A tryptophan on a short helical stretch, with several other aromatic side chains for company, is the landmark of this site on a cyclophilin-like fold protein from an uncultured Bartonella species. The binder is an 89-residue helical miniprotein. All structures and binding changes here come from computation rather than bench measurements.

Target sequence: MSAQTPSKDRQQNTITVVFLDDNKTCPIKLDDSKQARAFLKLLPLELSLSDFNGTEKIATLPKKLSLDEEPEGFEPKRGDVTYYIPWGNLAIFYKDFRYSEHLVHLGKLGDCMDNFPTGNNISIRIEAD

Starting binder: NDFDSDEEFDKILKKAKEKFGLEFQEKVIDHIMNEYGIPKQDVKALMRQMDGAKPEEMKEIMKEFAKEHGIDYDTFKKDMKEFLEKLLQ

Predicted starting complex, target first:
Amino acid sequence: MSAQTPSKDRQQNTITVVFLDDNKTCPIKLDDSKQARAFLKLLPLELSLSDFNGTEKIATLPKKLSLDEEPEGFEPKRGDVTYYIPWGNLAIFYKDFRYSEHLVHLGKLGDCMDNFPTGNNISIRIEAD
Amino acid sequence: NDFDSDEEFDKILKKAKEKFGLEFQEKVIDHIMNEYGIPKQDVKALMRQMDGAKPEEMKEIMKEFAKEHGIDYDTFKKDMKEFLEKLLQ
Repeated sequence: MSAQTPSKDRQQNTITVVFLDDNKTCPIKLDDSKQARAFLKLLPLELSLSDFNGTEKIATLPKKLSLDEEPEGFEPKRGDVTYYIPWGNLAIFYKDFRYSEHLVHLGKLGDCMDNFPTGNNISIRIEAD
Repeated sequence: NDFDSDEEFDKILKKAKEKFGLEFQEKVIDHIMNEYGIPKQDVKALMRQMDGAKPEEMKEIMKEFAKEHGIDYDTFKKDMKEFLEKLLQ
């Protein structure tokens, strides 16, 4: 009798960033939240990240995330992977920034911040696995 | 006396944000782009910095923006107040 292997649908906690210039990879540890699950459903994504404000890299997502509740905002820290509601964009912080009311936290980037230099555009692919 | 003007501006700004919600940024961005010819990305940077800022922080952010783009701050603030008043009518 074959062993039962029920694949319970669990929230994926880790996704992968591939830097297209050198094929290095870096994990994102996703939050256990509705917003992070909504983002996960958009993967895979290829994005050209632009430097913004000297604190973050941004790219517009192909589809706005479905959010049921108004966000509480938060104070982003280096490595935070976030979504900015008014523009529908992904924002990855490489420096700390002050409290922002319409930012949504999605997850945290692993130890790869050397791949996020100030000023440069960065081509990436984000994969569920 | 500029402290009364600051309080009045902050009050009008708060009302406009409440009335228009998430559409507030688009309305302000369009106005600033059209009035001053500033690239959309630079105006978006202003709005991103302003989002969640305290009144004293907003003042410094607006001053720095005006300086970066060669705009007189008092003129910029007066224009923004008038624009916001029109939106609230």

Initially, the binder's third helix sets Lys44 against target Trp87 and Arg48 among target Phe52, Tyr84, Trp87 and Phe97. Just beyond that helix, binder Asp51 hydrogen-bonds to target Tyr84 and His102. Each design is compared with the working design, the best so far, and mutations always refer to the binder.

Arg48Ile/Gln49Arg is predicted to be severely damaging. No reliable binding mode emerges. Isoleucine cannot reproduce Arg48's salt bridge to target Glu56 and may be too short for the surrounding rings, while Arg49 puts positive charge where glutamine made a backbone hydrogen bond with target Arg98. Either could be responsible.

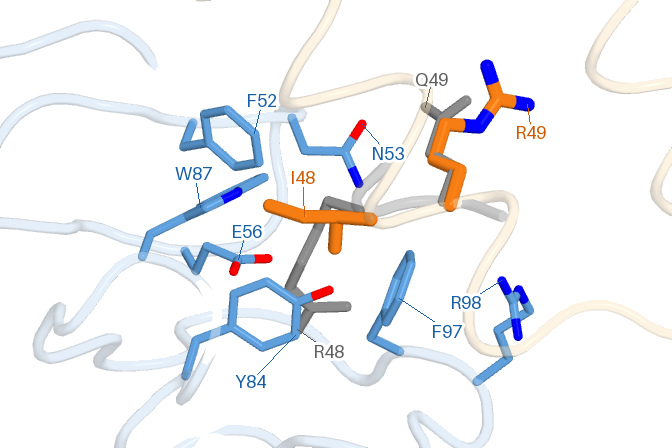
Arg48Ile/Gln49Arg overlaid on the earlier pose near target Phe52, Glu56 and Arg98, with old side chains gray, new ones orange and target residues blue. Each close-up shows one of several predicted models, with close polar atoms joined by dashes; the description keeps to bonds found in a majority of the models.

Lys44Val/Gly52Glu is expected to reduce affinity sharply. The binder's placement becomes uncertain. Valine may lack the reach that lets lysine lie against target Trp87, and the loop glycine, which only grazes target Tyr99 and Glu101, becomes an acid near another acid.

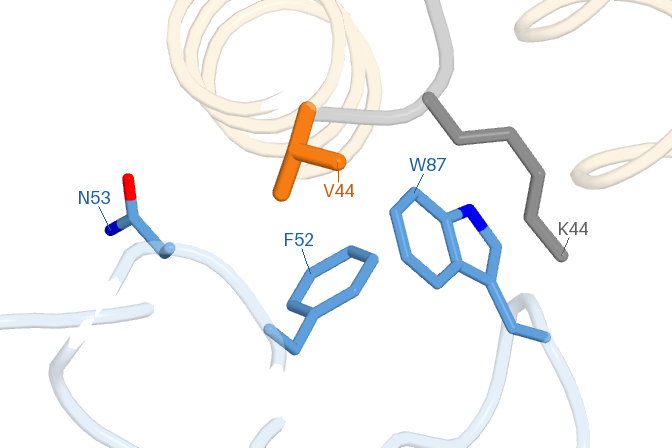
Lys44Val with target Phe52, Asn53 and Trp87.

With Lys44Glu/Asp51Thr, the complex is predicted to be strongly destabilized. There is no dependable pose to inspect, but the pair reverses the charge beside target Trp87 and removes the carboxylate that bonds to target Tyr84 and His102.

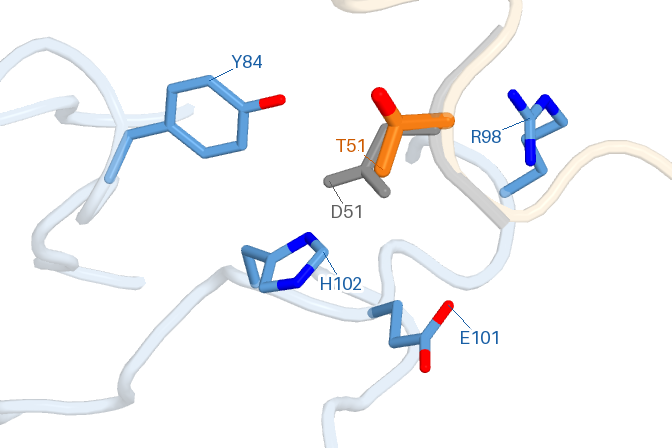
Asp51Thr overlaid on the earlier pose, with target Tyr84, Arg98, Glu101 and His102.

Arg48Phe is predicted to be advantageous, and it becomes the working design. Arginine's salt bridge to target Glu56 and hydrogen bond to Ser100 disappear. The new ring packs against both residues instead, retains target Phe52, Tyr84 and Phe97, and adds Asn53 and Phe93. Filling this aromatic pocket is apparently worth more than the polar bonds, perhaps because burying a charge carries a desolvation cost.

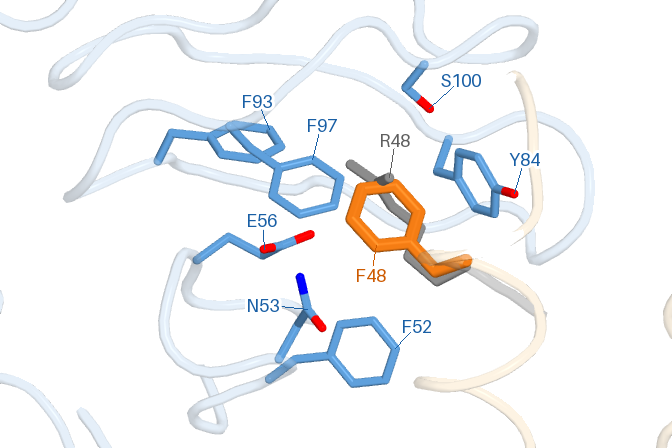
Arg48Phe among target Phe52, Tyr84, Phe93 and Phe97.

Ile29Val/Gly52Asn is expected to reduce affinity substantially. Yet Val29 settles against target Trp87, which isoleucine only skims, Asn52 rests on target Tyr99, and binder Gln49 picks up target Asn53. These contacts do not explain the loss, though the loop may depend on glycine's backbone freedom.

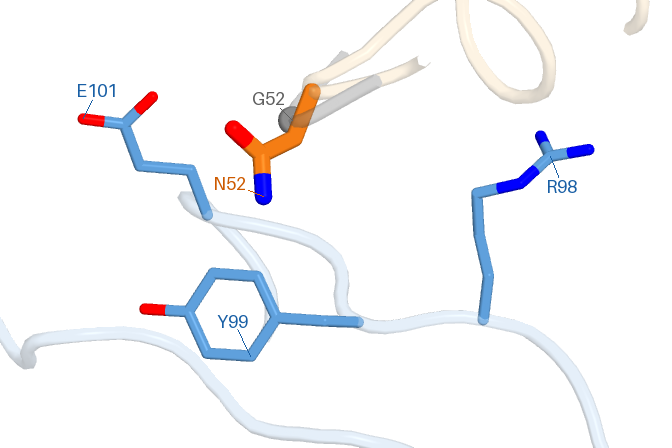
Gly52Asn beside target Arg98, Tyr99 and Glu101.

For Met50Glu/Asp51Thr, the prediction is again severe damage. No convincing complex forms. Met50 has only a glancing contact with target Arg98, whereas Asp51 bonds to target Tyr84, Arg98 and His102, which makes the threonine the likelier cause, although it is not tested alone.

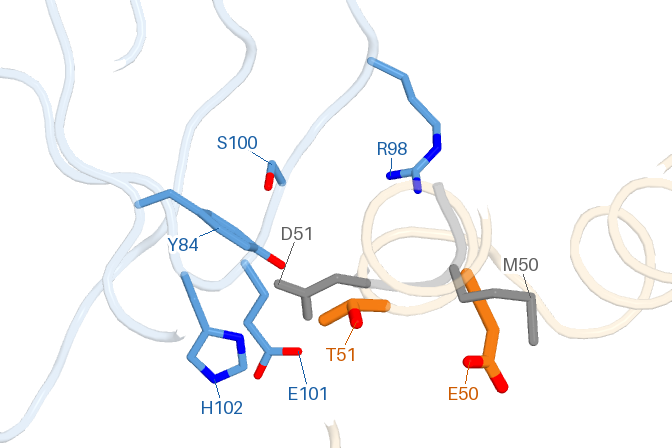
Met50Glu/Asp51Thr overlaid on the earlier pose, with target Tyr84, Arg98 and His102.

Lys44Met/Ala45Val is predicted to stabilize the complex, and both mutations join the working design. Met44 covers target Phe52 and Trp87 as lysine does, offering a similarly long, flexible chain without the charge. Val45 keeps alanine's contact with target Phe52 and extends to Asn53. A more hydrophobic face plausibly suits these rings, but the credit belongs to the pair.

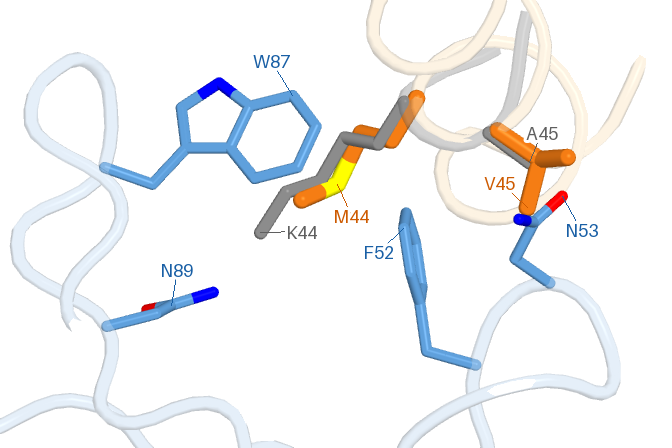
Lys44Met/Ala45Val against target Phe52, Asn53 and Trp87.

Met47Lys/Asp51Asn is expected to cause a large reduction in affinity. The binder has no well-defined position. Asparagine would remove the apparent repulsion between Asp51 and target Glu101, but it may be a poorer hydrogen-bond acceptor for Tyr84 and His102. Lys47 also introduces charge where methionine brushes target Tyr84.

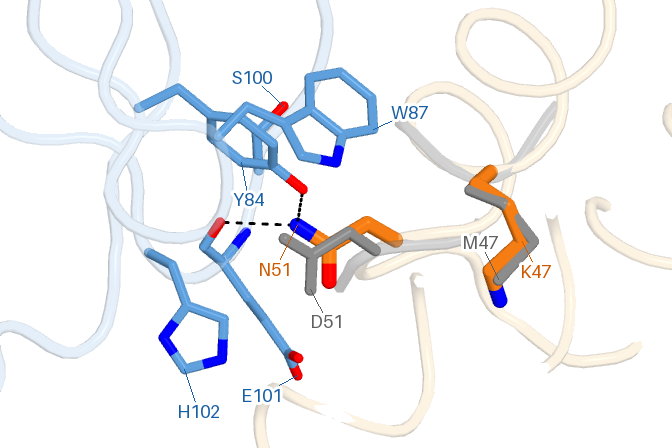
Met47Lys/Asp51Asn near target Tyr84, Trp87, Glu101 and His102.

Glu26Lys is predicted to be tolerated, with no real gain, so it is not kept. The glutamate has no lasting contact with the target. Lysine comes near the like charge of target Lys64 at little apparent cost, possibly because both can move in solvent.

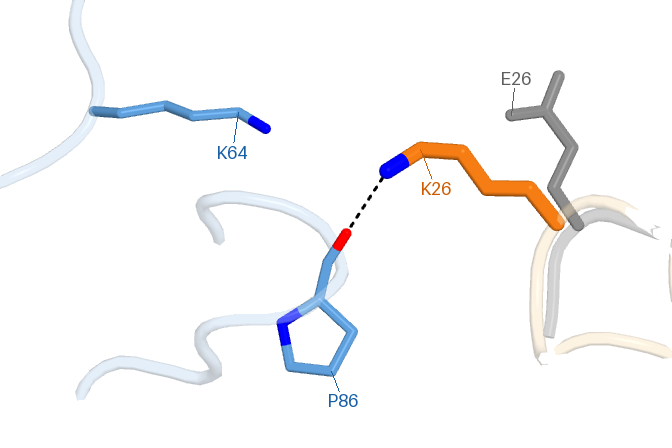
Glu26Lys with target Lys64 and Pro86.

Asp51Met/Gly52Ala is predicted to destabilize the complex considerably. Met51 loses the hydrogen bonds to target Tyr84 and His102, keeping just a faint contact with the tyrosine. Ala52 packs against target Phe97, Arg98 and Ser100, binder Ile29 meets target Trp87, and binder Glu57 forms a salt bridge with target Arg98. These additions do not compensate, which suggests that the particular bonds matter more than extra contact.

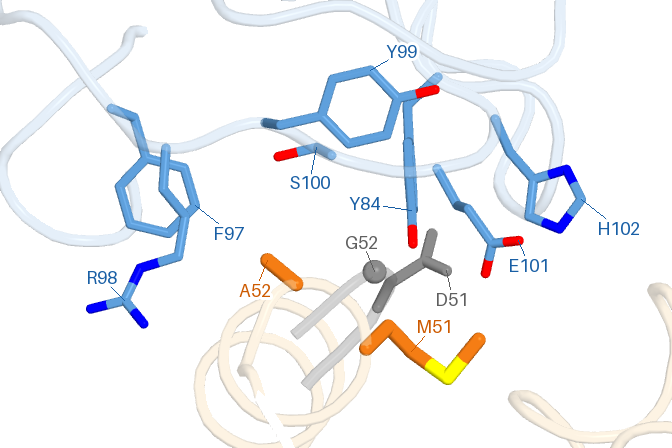
Asp51Met/Gly52Ala among target Tyr84, Phe97, Arg98, Ser100 and His102.

Asp51Pro is predicted to be highly damaging on its own. No credible pose remains. Proline has neither a carboxylate for target Tyr84 and His102 nor a backbone NH, and its ring may also distort the loop.

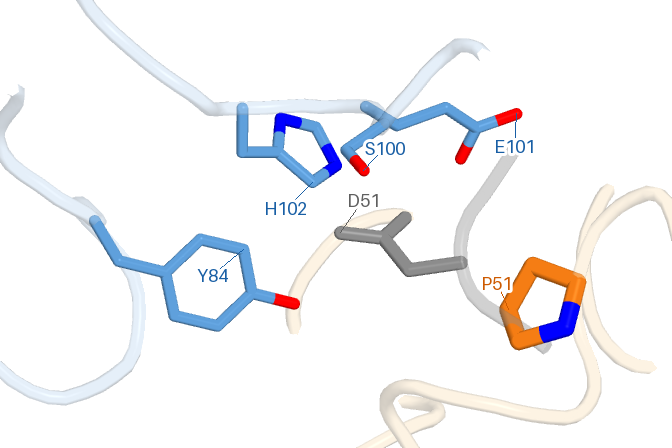
Asp51Pro beside target Tyr84, Ser100, Glu101 and His102.

Asp10Asn/Ile29Lys is expected to enhance affinity, and the pair is carried forward. Lys29 lies against target Trp87, where isoleucine makes only marginal contact; a long cationic chain can suit an indole ring. Binder Met44 gains a backbone hydrogen bond to that tryptophan, Met47 packs against it, and Asp51 packs against target Tyr84. The losses include binder Gln25's hydrogen bonds to target Tyr84 and Trp87. Position 10 stays clear of the target, so Lys29 is the more plausible contributor, though it is not isolated.

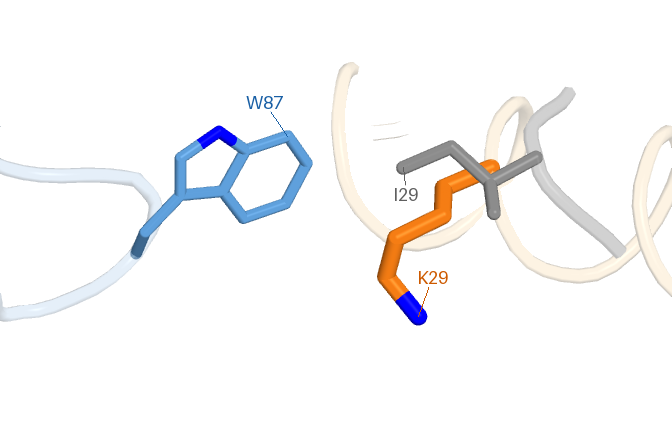
Ile29Lys with target Trp87.

The reversion Phe48Arg is expected to reduce affinity markedly. Arginine restores the salt bridge to target Glu56 and packs against Trp87, but gives up Asn53, Phe93 and Ser100. Elsewhere, binder Leu22 leaves target His102, and the hydrogen bonds from binder Met44 to target Trp87 and binder Gln49 to target Asn53 vanish. The ring thus seems to help seat the rest of the interface.

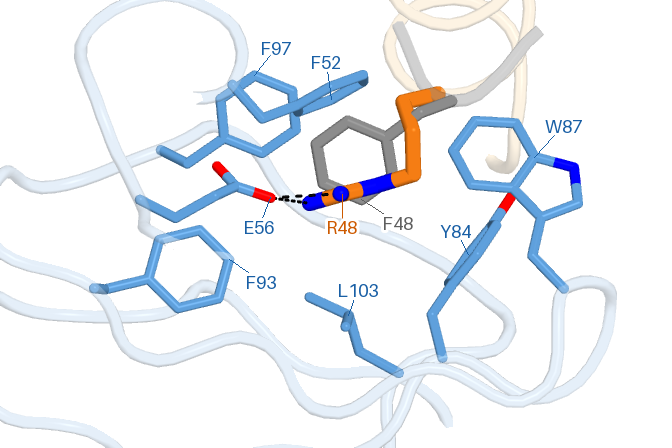
Phe48Arg among target Phe52, Glu56, Tyr84, Trp87 and Phe93.

Lys14Glu is predicted to leave affinity essentially unchanged, and the working design keeps lysine. Neither side chain engages the target from this spot on the first helix, which probably explains why a charge reversal matters so little.

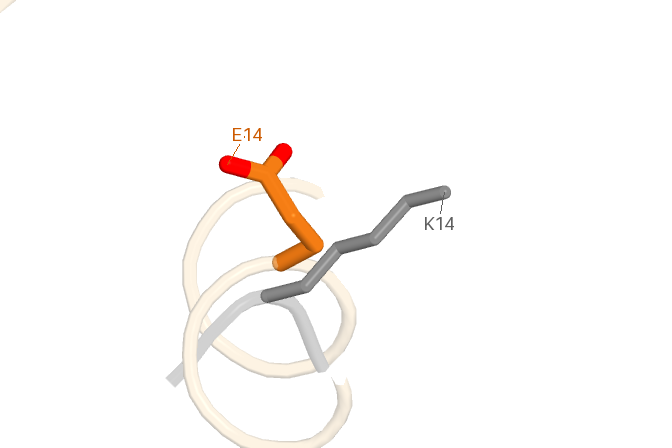
Lys14Glu, with no target residue near enough to draw.

Asp51Ala is predicted to destabilize the complex greatly. Alanine merely skirts target Tyr84, Tyr99, Ser100 and Glu101. The hydrogen bonds to target Tyr84, Arg98 and His102 are gone, as is binder Met44's backbone bond to target Trp87. This simple truncation is the clearest sign that aspartate's bonds outweigh any repulsion from target Glu101.

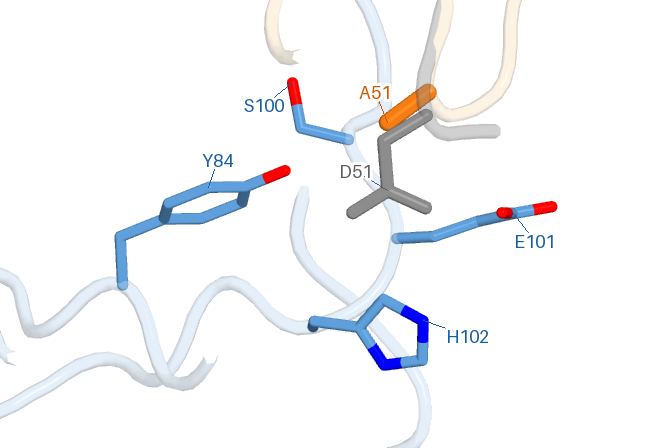
Asp51Ala with target Tyr84, Ser100, Glu101 and His102.

A steep reduction in affinity is expected for Val45Tyr/Glu57Tyr. The modelled binder finds no consistent fit. Tyrosine may be too bulky for the space valine occupies against target Phe52 and Asn53, although losing Glu57, which lightly contacts target Arg98, could contribute.

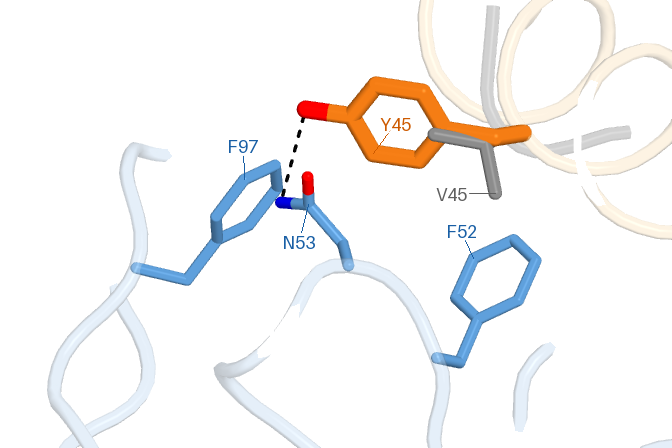
Val45Tyr beside target Phe52, Asn53 and Phe97.

Gln25Glu/Met80Ile is predicted to be tolerated but brings no advantage, and it is not adopted. Glu25 packs against target Pro86 and Trp87 just as glutamine does, consistent with shape mattering more than charge here. Position 80 has no persistent target contact with either side chain.

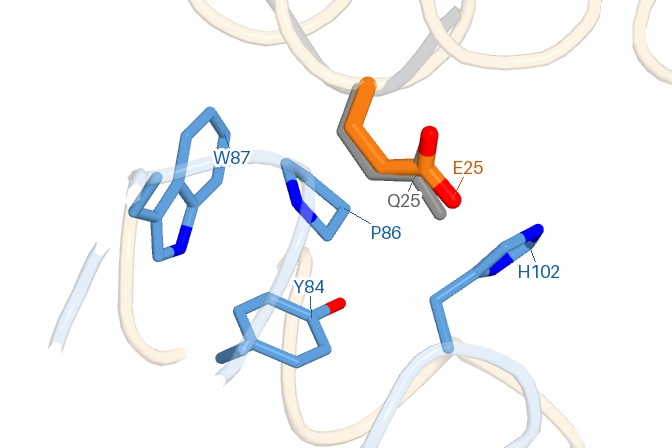
Gln25Glu near target Tyr84, Pro86, Trp87 and His102.

The best design overall carries Asp10Asn/Ile29Lys/Lys44Met/Ala45Val/Arg48Phe. It is predicted to bind far better than the starting binder, with a confidently modelled interface.

Final binder: NDFDSDEEFNKILKKAKEKFGLEFQEKVKDHIMNEYGIPKQDVMVLMFQMDGAKPEEMKEIMKEFAKEHGIDYDTFKKDMKEFLEKLLQ

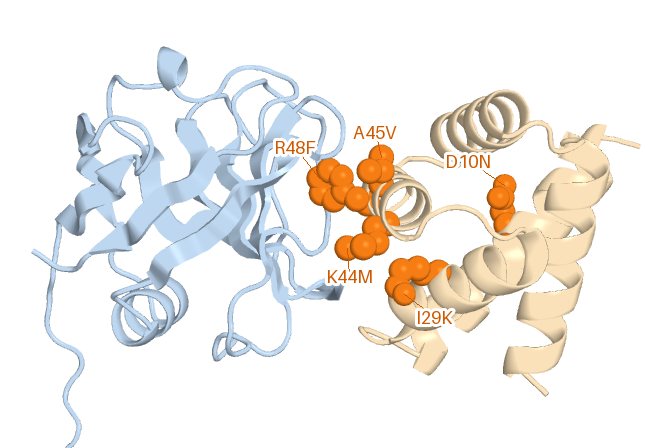
The final complex, with the target pale blue, the binder pale orange and side chains that differ from the start as orange spheres.

For this target, the predictions favor two anchors above all. One is phenylalanine at binder position 48, filling the pocket of target Phe52, Tyr84, Phe93 and Phe97. The other is aspartate at binder position 51, hydrogen-bonding to target Tyr84 and His102. Every design that replaces this aspartate fares much worse.

Around the anchors, the predictions favor long, flexible side chains against target Trp87 (binder Lys29, Met44 and Met47) and a compact hydrophobic one at position 45, with the caveat that these are only tested in pairs. Binder Leu22 on target Ile85 and His102, Gln25 on target Pro86 and Trp87, Gln41 at the backbone of target Asp51, and Gln49 bonding to target Asn53 and Arg98 complete the interface.

The choices to avoid are arginine at binder position 48 and any loss of the aspartate at 51. On weaker evidence from paired mutations, also avoid valine or glutamate at 44, a bulky ring at 45 and replacing the glycine at 52. Charge swaps at peripheral binder positions 14 and 26 are predicted to offer little.